We begin with an antibody Fv resting against the helices and an adjoining loop of its target, the molybdopterin-guanine dinucleotide biosynthesis adapter protein from Lachnospiraceae.

Here is the target: MREDSVKDDRQLIFAISGYKNSGKTTMIENLIPILTGYGYKVATIKHDAHDFEPDVPGTDTYRHRKAGALGTAIFSGRRWRIERDAKEKISVKELIKAFPDADVILLEGFKNSGYPKYVCSCPEENADASKIAEVILDMINSK

And here is the starting design: VH: QVQLVQSGAEVKKPGASVKVSCKAFGYTFTKSILHWVRQAPGQGLEWVGWIRPNNGNTNYAQKFQGRVTMTRDTSISTAYMELSRLRSDDTAVYYCARHERSGNRLDIWGQGTMVTVSS VL: DIQMTQSPSSVSASVGDRVTIACRASESIRNFLNWYQQRPGKAPQLLIYAASTLQSGVPSRFSGSGSGTDFTLTINSLQPEDFATYYCQQVYSEPNTFGGGTKLEIK

The predicted pose of the binder on its target:
Amino acid sequence: MREDSVKDDRQLIFAISGYKNSGKTTMIENLIPILTGYGYKVATIKHDAHDFEPDVPGTDTYRHRKAGALGTAIFSGRRWRIERDAKEKISVKELIKAFPDADVILLEGFKNSGYPKYVCSCPEENADASKIAEVILDMINSK
Amino acid sequence: QVQLVQSGAEVKKPGASVKVSCKAFGYTFTKSILHWVRQAPGQGLEWVGWIRPNNGNTNYAQKFQGRVTMTRDTSISTAYMELSRLRSDDTAVYYCARHERSGNRLDIWGQGTMVTVSS
Amino acid sequence: DIQMTQSPSSVSASVGDRVTIACRASESIRNFLNWYQQRPGKAPQLLIYAASTLQSGVPSRFSGSGSGTDFTLTINSLQPEDFATYYCQQVYSEPNTFGGGTKLEIK
């Protein structure tokens, strides 16, 4: 018997890769409702090769960061978020650990990660999201 | 031939329970979510909930939470919906429907089970 | 919850007519909209999914269009078997709500 003969908590990591404007974001936007419609919890991770602004200028947490806080967190009764400095190199493996309750984690980008993937070419030529979702659902329902 | 075959019509008194069955043919029962949808006479379609047959996980519409129980028996490819504390406004045709794996669509429907709740 | 509004609630038409049925979502559902046909006394049958994709076996006189919040089902050259009630359903987020239906009656 394989270790952990119970496989009901298996997490699937799947990448949607491709160059800028190849349709990656649209593909992920189309995949998420299919997967959540099947009752799976979905998280996403994106590598942005360019710097990004994670907060809205002028908000309280934006002002905390501008004043020099190393990070900030905000929460309400239903939602929370955290922002931290990237002073240490952070890996996709560490970010995956931040979503232990996700059944599926979709990576935007990460073409050389070694995870199973679909490579977008352009919006007009990409495979239909429903076909990609079938591959993902087959992988989840395992083996 | 893919099909869903439901149990026969039921007549119940208020306060009773009903259990409707839905047997799947022609596809792998454990690979597709089954939805339950009801329709009161002369009315539209109302979603009741779904069951994932491979692990028994369920999700119910809030209106039915606490009164509906969905179960399955994978050995006979059969899903069940039990509705308790019946009221006259639970009178409806109850359908099971297959969630097509990749498309979020209900592509195969059972023939429906009429449940009549009358005093 | 996303509310789905169908219009009109009923329409009378003759065989051969072109009929258009509208469905509006209370917020964007992108293209996650399905159309069902229900003949009297029968279970619903899927016509269209993903707003515009015909289900296998559905006649080409049926077509769907729209995205975001506004969607349309069109029946070109209406046939006798098309007199039925039509439902839209959003499948973007749970609960996957149905529209109230549009009854298509023979004139």

Numbering runs sequentially along each chain, without an antibody numbering scheme. Every structure you will meet is a computer prediction, and every effect is calculated from its interface rather than measured.

Look first at the light chain. Its R30 forms a salt bridge with target E29 and a hydrogen bond with target N30, while its F32 and Y92 gather around target P33. The heavy chain covers the end of that helix and the loop beyond, with its I33, W50, R52 and H99 spread along target G37, Y38, G39 and Y40. Heavy-chain N104 hydrogen-bonds to the backbone of target P33, and heavy-chain R101 reaches another helix to pair with target D138.

Each variant is compared with the best design so far, which we will call the template.

Take heavy-chain S102->H, in CDR-H3. Predicted affinity is lower. The serine only grazes target S130 and E134, and the histidine cannot be placed reliably. A ring may be too bulky here, but the contacts do not settle the matter.

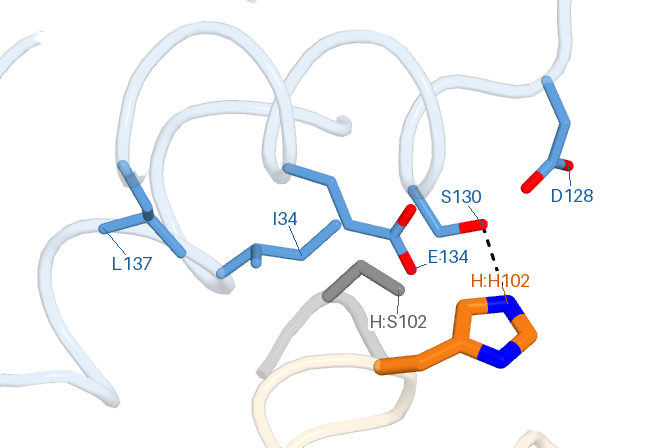
Heavy-chain S102->H, with the old side chain in gray, the new one in orange, and target residues including S130, E134 and L137 in blue. In every panel, a dashed line is a polar contact in that particular model; the text follows the consensus of the predictions, so the two can differ.

Light-chain F32->R, in CDR-L1, also lowers predicted affinity. Phenylalanine lies against target N30, P33 and I34, a largely nonpolar patch. The arginine's position is uncertain, and a flexible, charged side chain is probably a poor replacement for a flat hydrophobic ring.

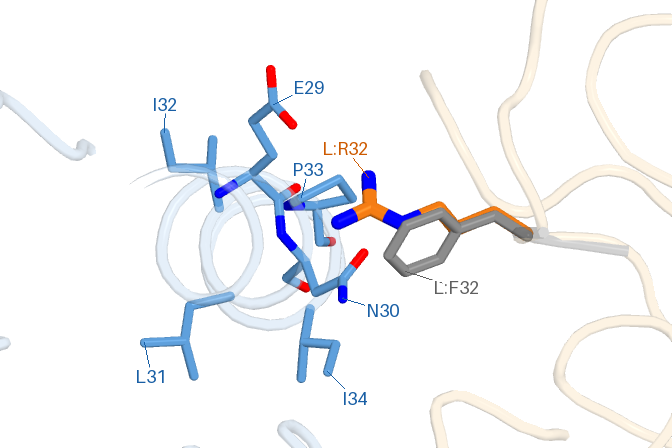
Light-chain F32->R, laid onto the earlier design's pose, near target N30, P33 and I34.

With light-chain F32->Y, predicted affinity is again lower. Tyrosine adds only a hydroxyl, yet it has no well-defined placement. Taken with the arginine, this suggests that the patch has little tolerance for extra length or polarity, and we keep the phenylalanine.

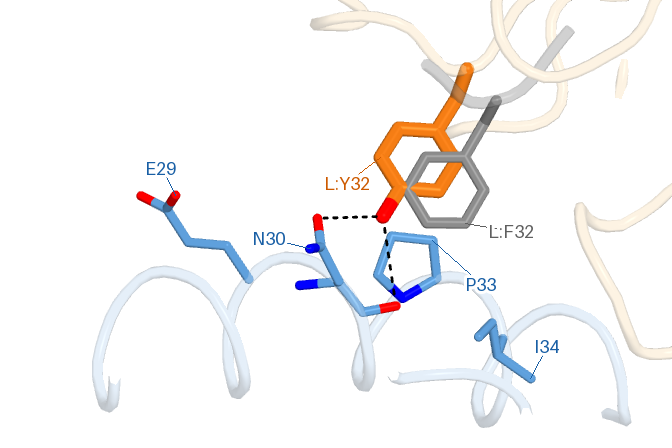
Light-chain F32->Y beside target E29, N30, P33 and I34.

Now consider heavy-chain I33->L, in CDR-H1. Predicted affinity is much higher, and this variant becomes the template. Both isomers press against target Y38, but the leucine also hydrogen-bonds to it through its own backbone. Meanwhile, heavy-chain R52 loses its bond to the backbone of target G39. Moving the side-chain branch one carbon outward may let the loop settle better around the tyrosine. The new bond does not persist in later models, so shape may matter more.

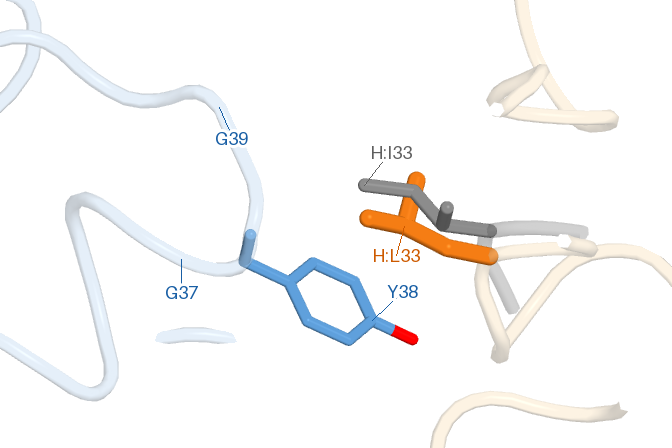
Heavy-chain I33->L with target G37, Y38 and G39.

Light-chain R30->Q, in CDR-L1, gives a far lower predicted affinity. Arginine lies along target E29, pairs with its charge and hydrogen-bonds to target N30. Glutamine, whose placement is unclear, is shorter and neutral, so the missing salt bridge is a likely cause.

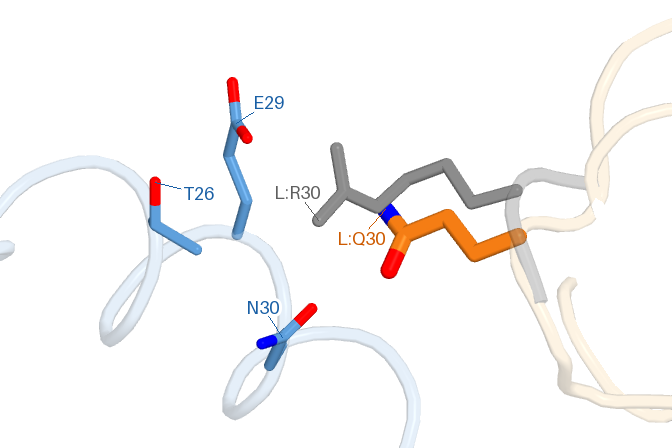
Light-chain R30->Q facing target T26, E29 and N30.

In CDR-H3, heavy-chain R101->F lowers predicted affinity. The salt bridge to target D138 gives way to packing against target Y38, E134 and L137. The ring does find a surface, then, but beside two acidic residues that seems to be worth less than a positive charge.

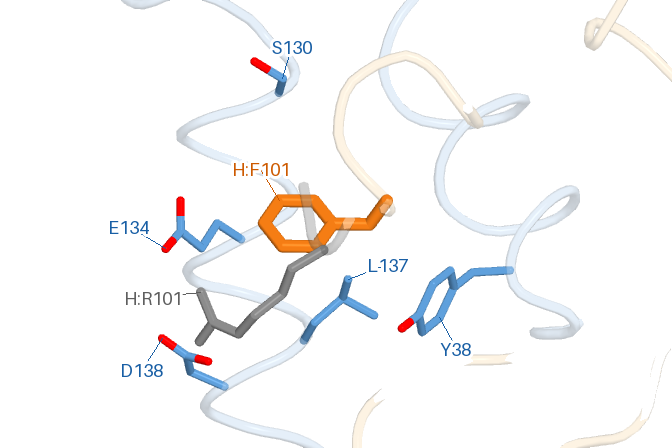
Heavy-chain R101->F among target Y38, E134, L137 and D138.

Turn to CDR-L3 and light-chain E94->Y. Predicted affinity is higher, so the template takes on this substitution. Glutamate makes only glancing contact with target T36 and G37, whereas tyrosine rests on G37 and hydrogen-bonds to its backbone. Glycine leaves the main chain exposed, which plausibly suits a flat ring carrying a hydrogen-bond donor.

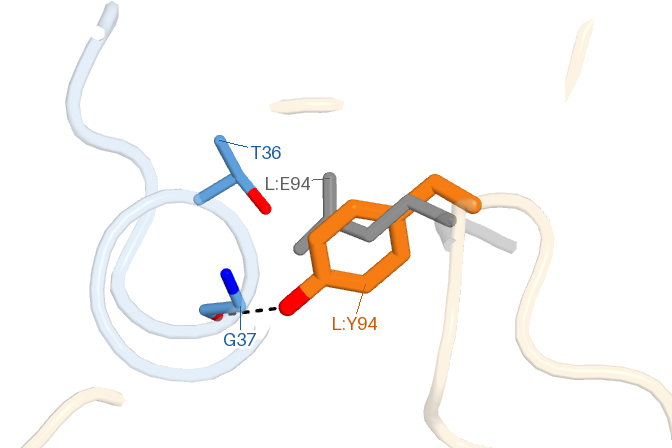
Light-chain E94->Y next to target T36 and G37.

For heavy-chain H99->Q, in CDR-H3, predicted affinity comes out lower. Histidine sits against both target G37 and Y38. Glutamine keeps the Y38 contact but trades the packing on G37 for a hydrogen bond to its backbone, which apparently does not make up for the ring.

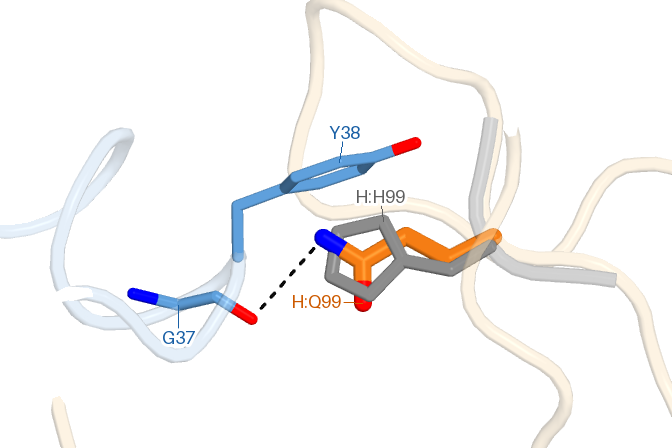
Heavy-chain H99->Q with target G37 and Y38.

Heavy-chain T30->D, in CDR-H1, leaves predicted affinity about the same. Neither residue stays in contact with the target, so the added charge has no evident partner. The template keeps its threonine.

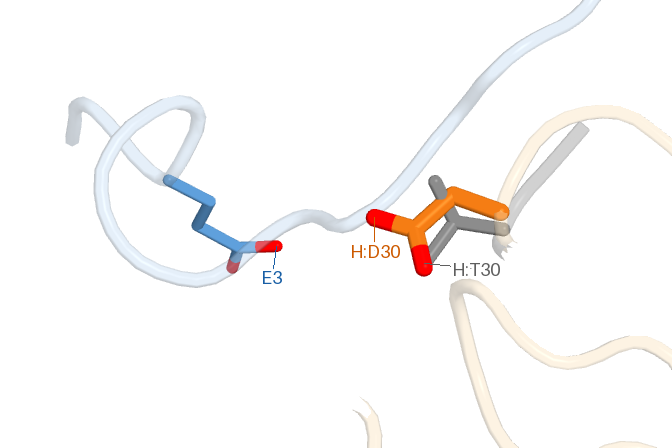
Heavy-chain T30->D, with target E3 in view.

With heavy-chain N54->I, in CDR-H2, predicted affinity is likewise essentially unchanged. Polar or hydrophobic, this side chain makes no lasting contact with the target, and the substitution is not carried forward.

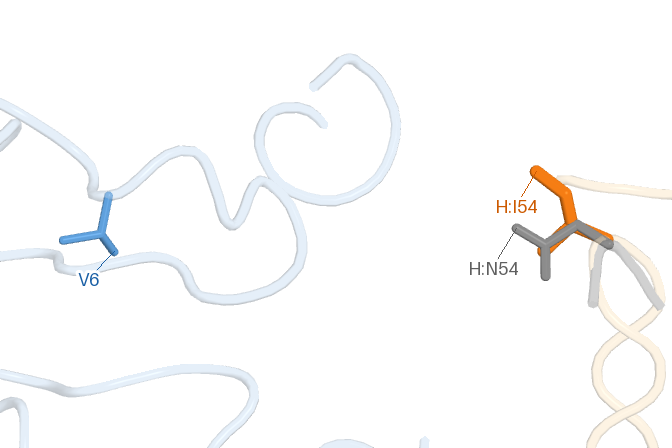
Heavy-chain N54->I, shown with target V6.

Back in CDR-H1, heavy-chain L33->F makes predicted affinity much lower. Leucine fits against target Y38, while the model cannot place phenylalanine with confidence. The ring may simply be too large for the space.

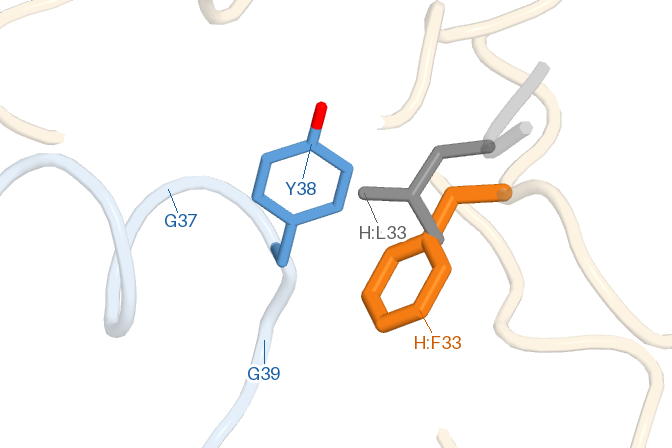
Heavy-chain L33->F near target G37, Y38 and G39.

What about heavy-chain L33->Y? Predicted affinity is far lower here too. Leucine's contact with target Y38 again gives way to an uncertain placement, and the hydroxyl offers no rescue. Leucine outranks isoleucine and both aromatics, which points to a site sensitive to branching as well as size.

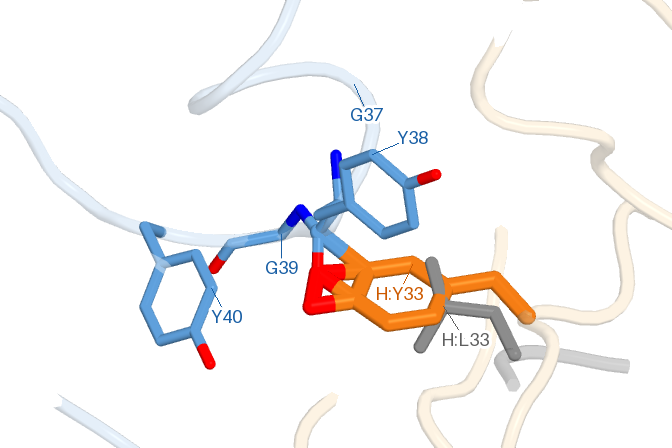
Heavy-chain L33->Y alongside target G37 through Y40.

Heavy-chain R52->I, in CDR-H2, sharply lowers predicted affinity. Arginine hydrogen-bonds to the backbone of target Y38 and to target Y40, and also lies against Y40. Isoleucine merely brushes Y38. It has neither the reach nor the donor groups, which probably accounts for the loss.

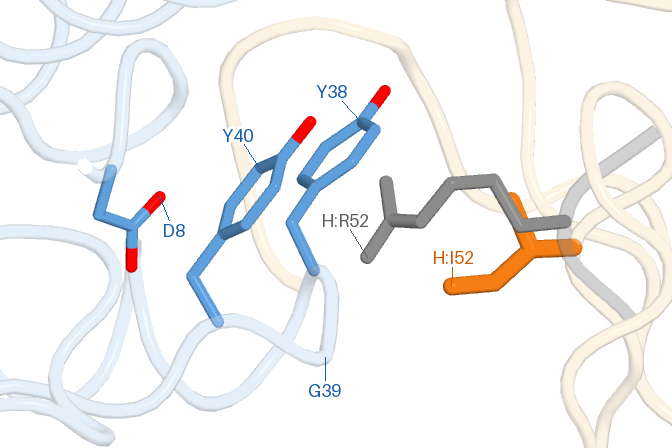
Heavy-chain R52->I with target D8, Y38, G39 and Y40.

Close by, heavy-chain W50->S also yields a much lower predicted affinity. Tryptophan covers target G39, and serine holds no contact with the target. Heavy-chain R101 gains packing on target L137, but heavy-chain R52 loses its hydrogen bond to target Y40. The indole may therefore both cover the glycine and steady its neighbor.

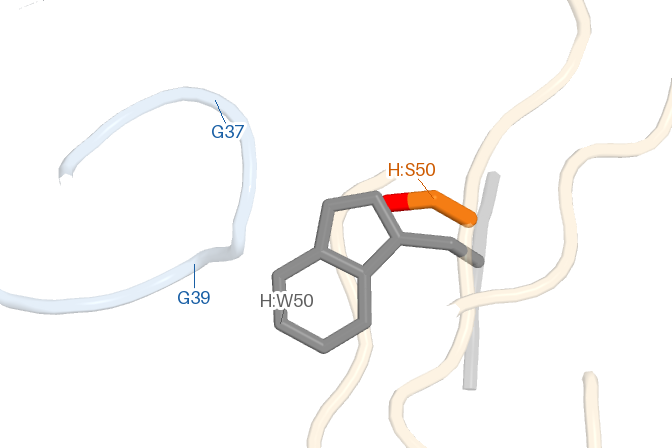
Heavy-chain W50->S opposite target G37 and G39.

With heavy-chain H99->N, predicted affinity is far lower. Asparagine hydrogen-bonds to the backbone of target G37 but gives up histidine's packing on both G37 and Y38. Gains elsewhere do not compensate: heavy-chain N104 now touches target I34 and G37, and light-chain Y94 bonds to the backbone of target T36. Recall that glutamine keeps the Y38 contact and costs less, so packing seems to be what counts at this position.

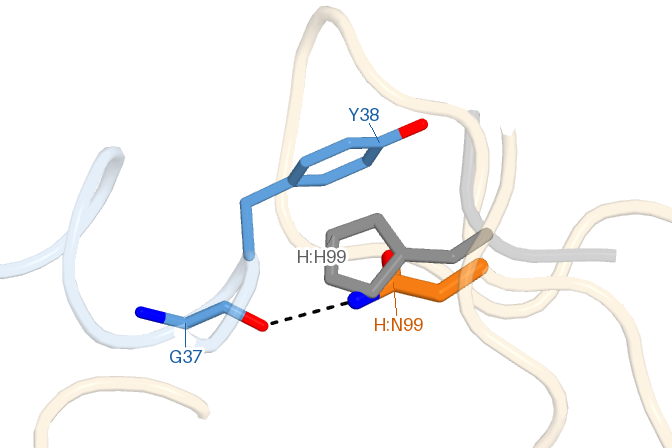
Heavy-chain H99->N beside target G37 and Y38.

Light-chain N96->W, in CDR-L3, gives a higher predicted affinity and joins the template. Asparagine has no consistent contact with the target, whereas tryptophan reaches target G37. Its broad ring likely fills space left open beside the glycine.

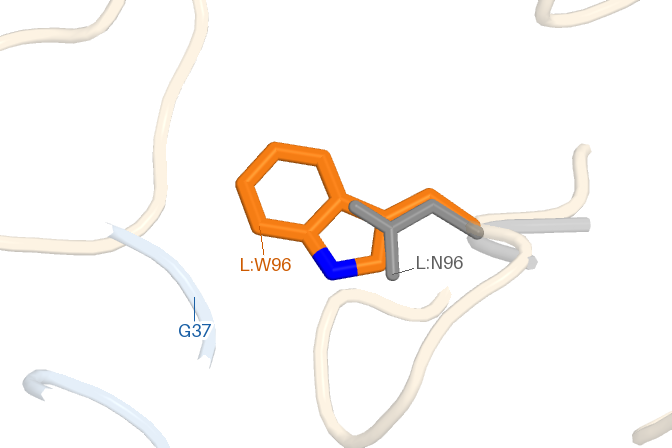
Light-chain N96->W with target G37.

Heavy-chain L34->I, in CDR-H1, makes no clear difference to predicted affinity. Neither isomer engages the target, even though the position next door is so sensitive, and the leucine stays.

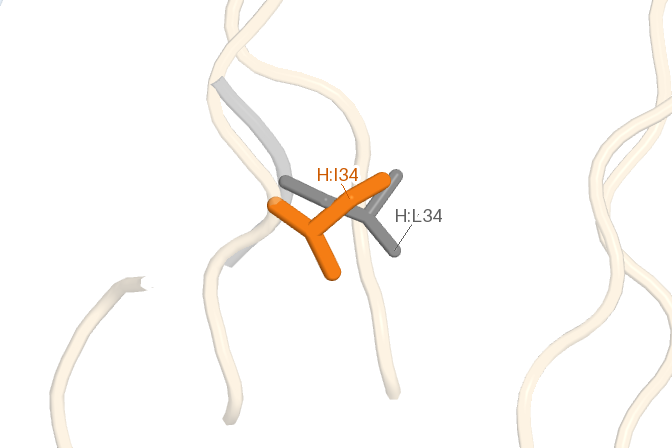
Heavy-chain L34->I, with no target residue close enough to draw.

The best design overall is therefore heavy-chain I33->L + light-chain E94->Y + light-chain N96->W. Its predicted affinity is much higher than that of the starting design, and its interface is modelled with confidence.

Here is its sequence: VH: QVQLVQSGAEVKKPGASVKVSCKAFGYTFTKSLLHWVRQAPGQGLEWVGWIRPNNGNTNYAQKFQGRVTMTRDTSISTAYMELSRLRSDDTAVYYCARHERSGNRLDIWGQGTMVTVSS VL: DIQMTQSPSSVSASVGDRVTIACRASESIRNFLNWYQQRPGKAPQLLIYAASTLQSGVPSRFSGSGSGTDFTLTINSLQPEDFATYYCQQVYSYPWTFGGGTKLEIK

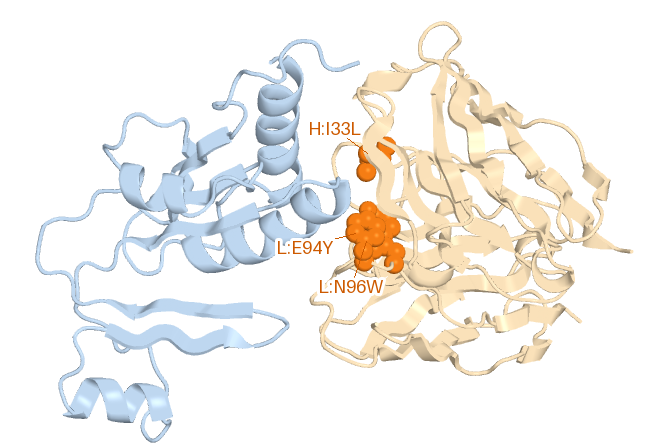
The whole final complex, with the target pale blue, the binder pale orange, and the side chains that differ from the start as orange spheres.

So what does this target want from a binder? The predictions favor close coverage of target G37 through Y40. Over the glycines, that means rings: heavy-chain H99 and light-chain Y94 and W96 on target G37, and heavy-chain W50 on target G39. Against target Y38 they favor the medium-sized aliphatic heavy-chain L33, with heavy-chain R52 supplying a long hydrogen-bond donor for the target's backbone and Y40.

On the flanks, they favor positive charges, with light-chain R30 opposite target E29 and heavy-chain R101 opposite target D138. The patch around target P33 is best served by the plain phenyl ring of light-chain F32.

By the same predictions, avoid removing those arginines, trading ring packing for a small polar side chain, putting aromatic bulk at heavy-chain 33 or 102, or adding polarity at light-chain 32. And expect little from substitutions like those at heavy-chain 30, 34 and 54, where neither the old side chain nor the new one engages the target.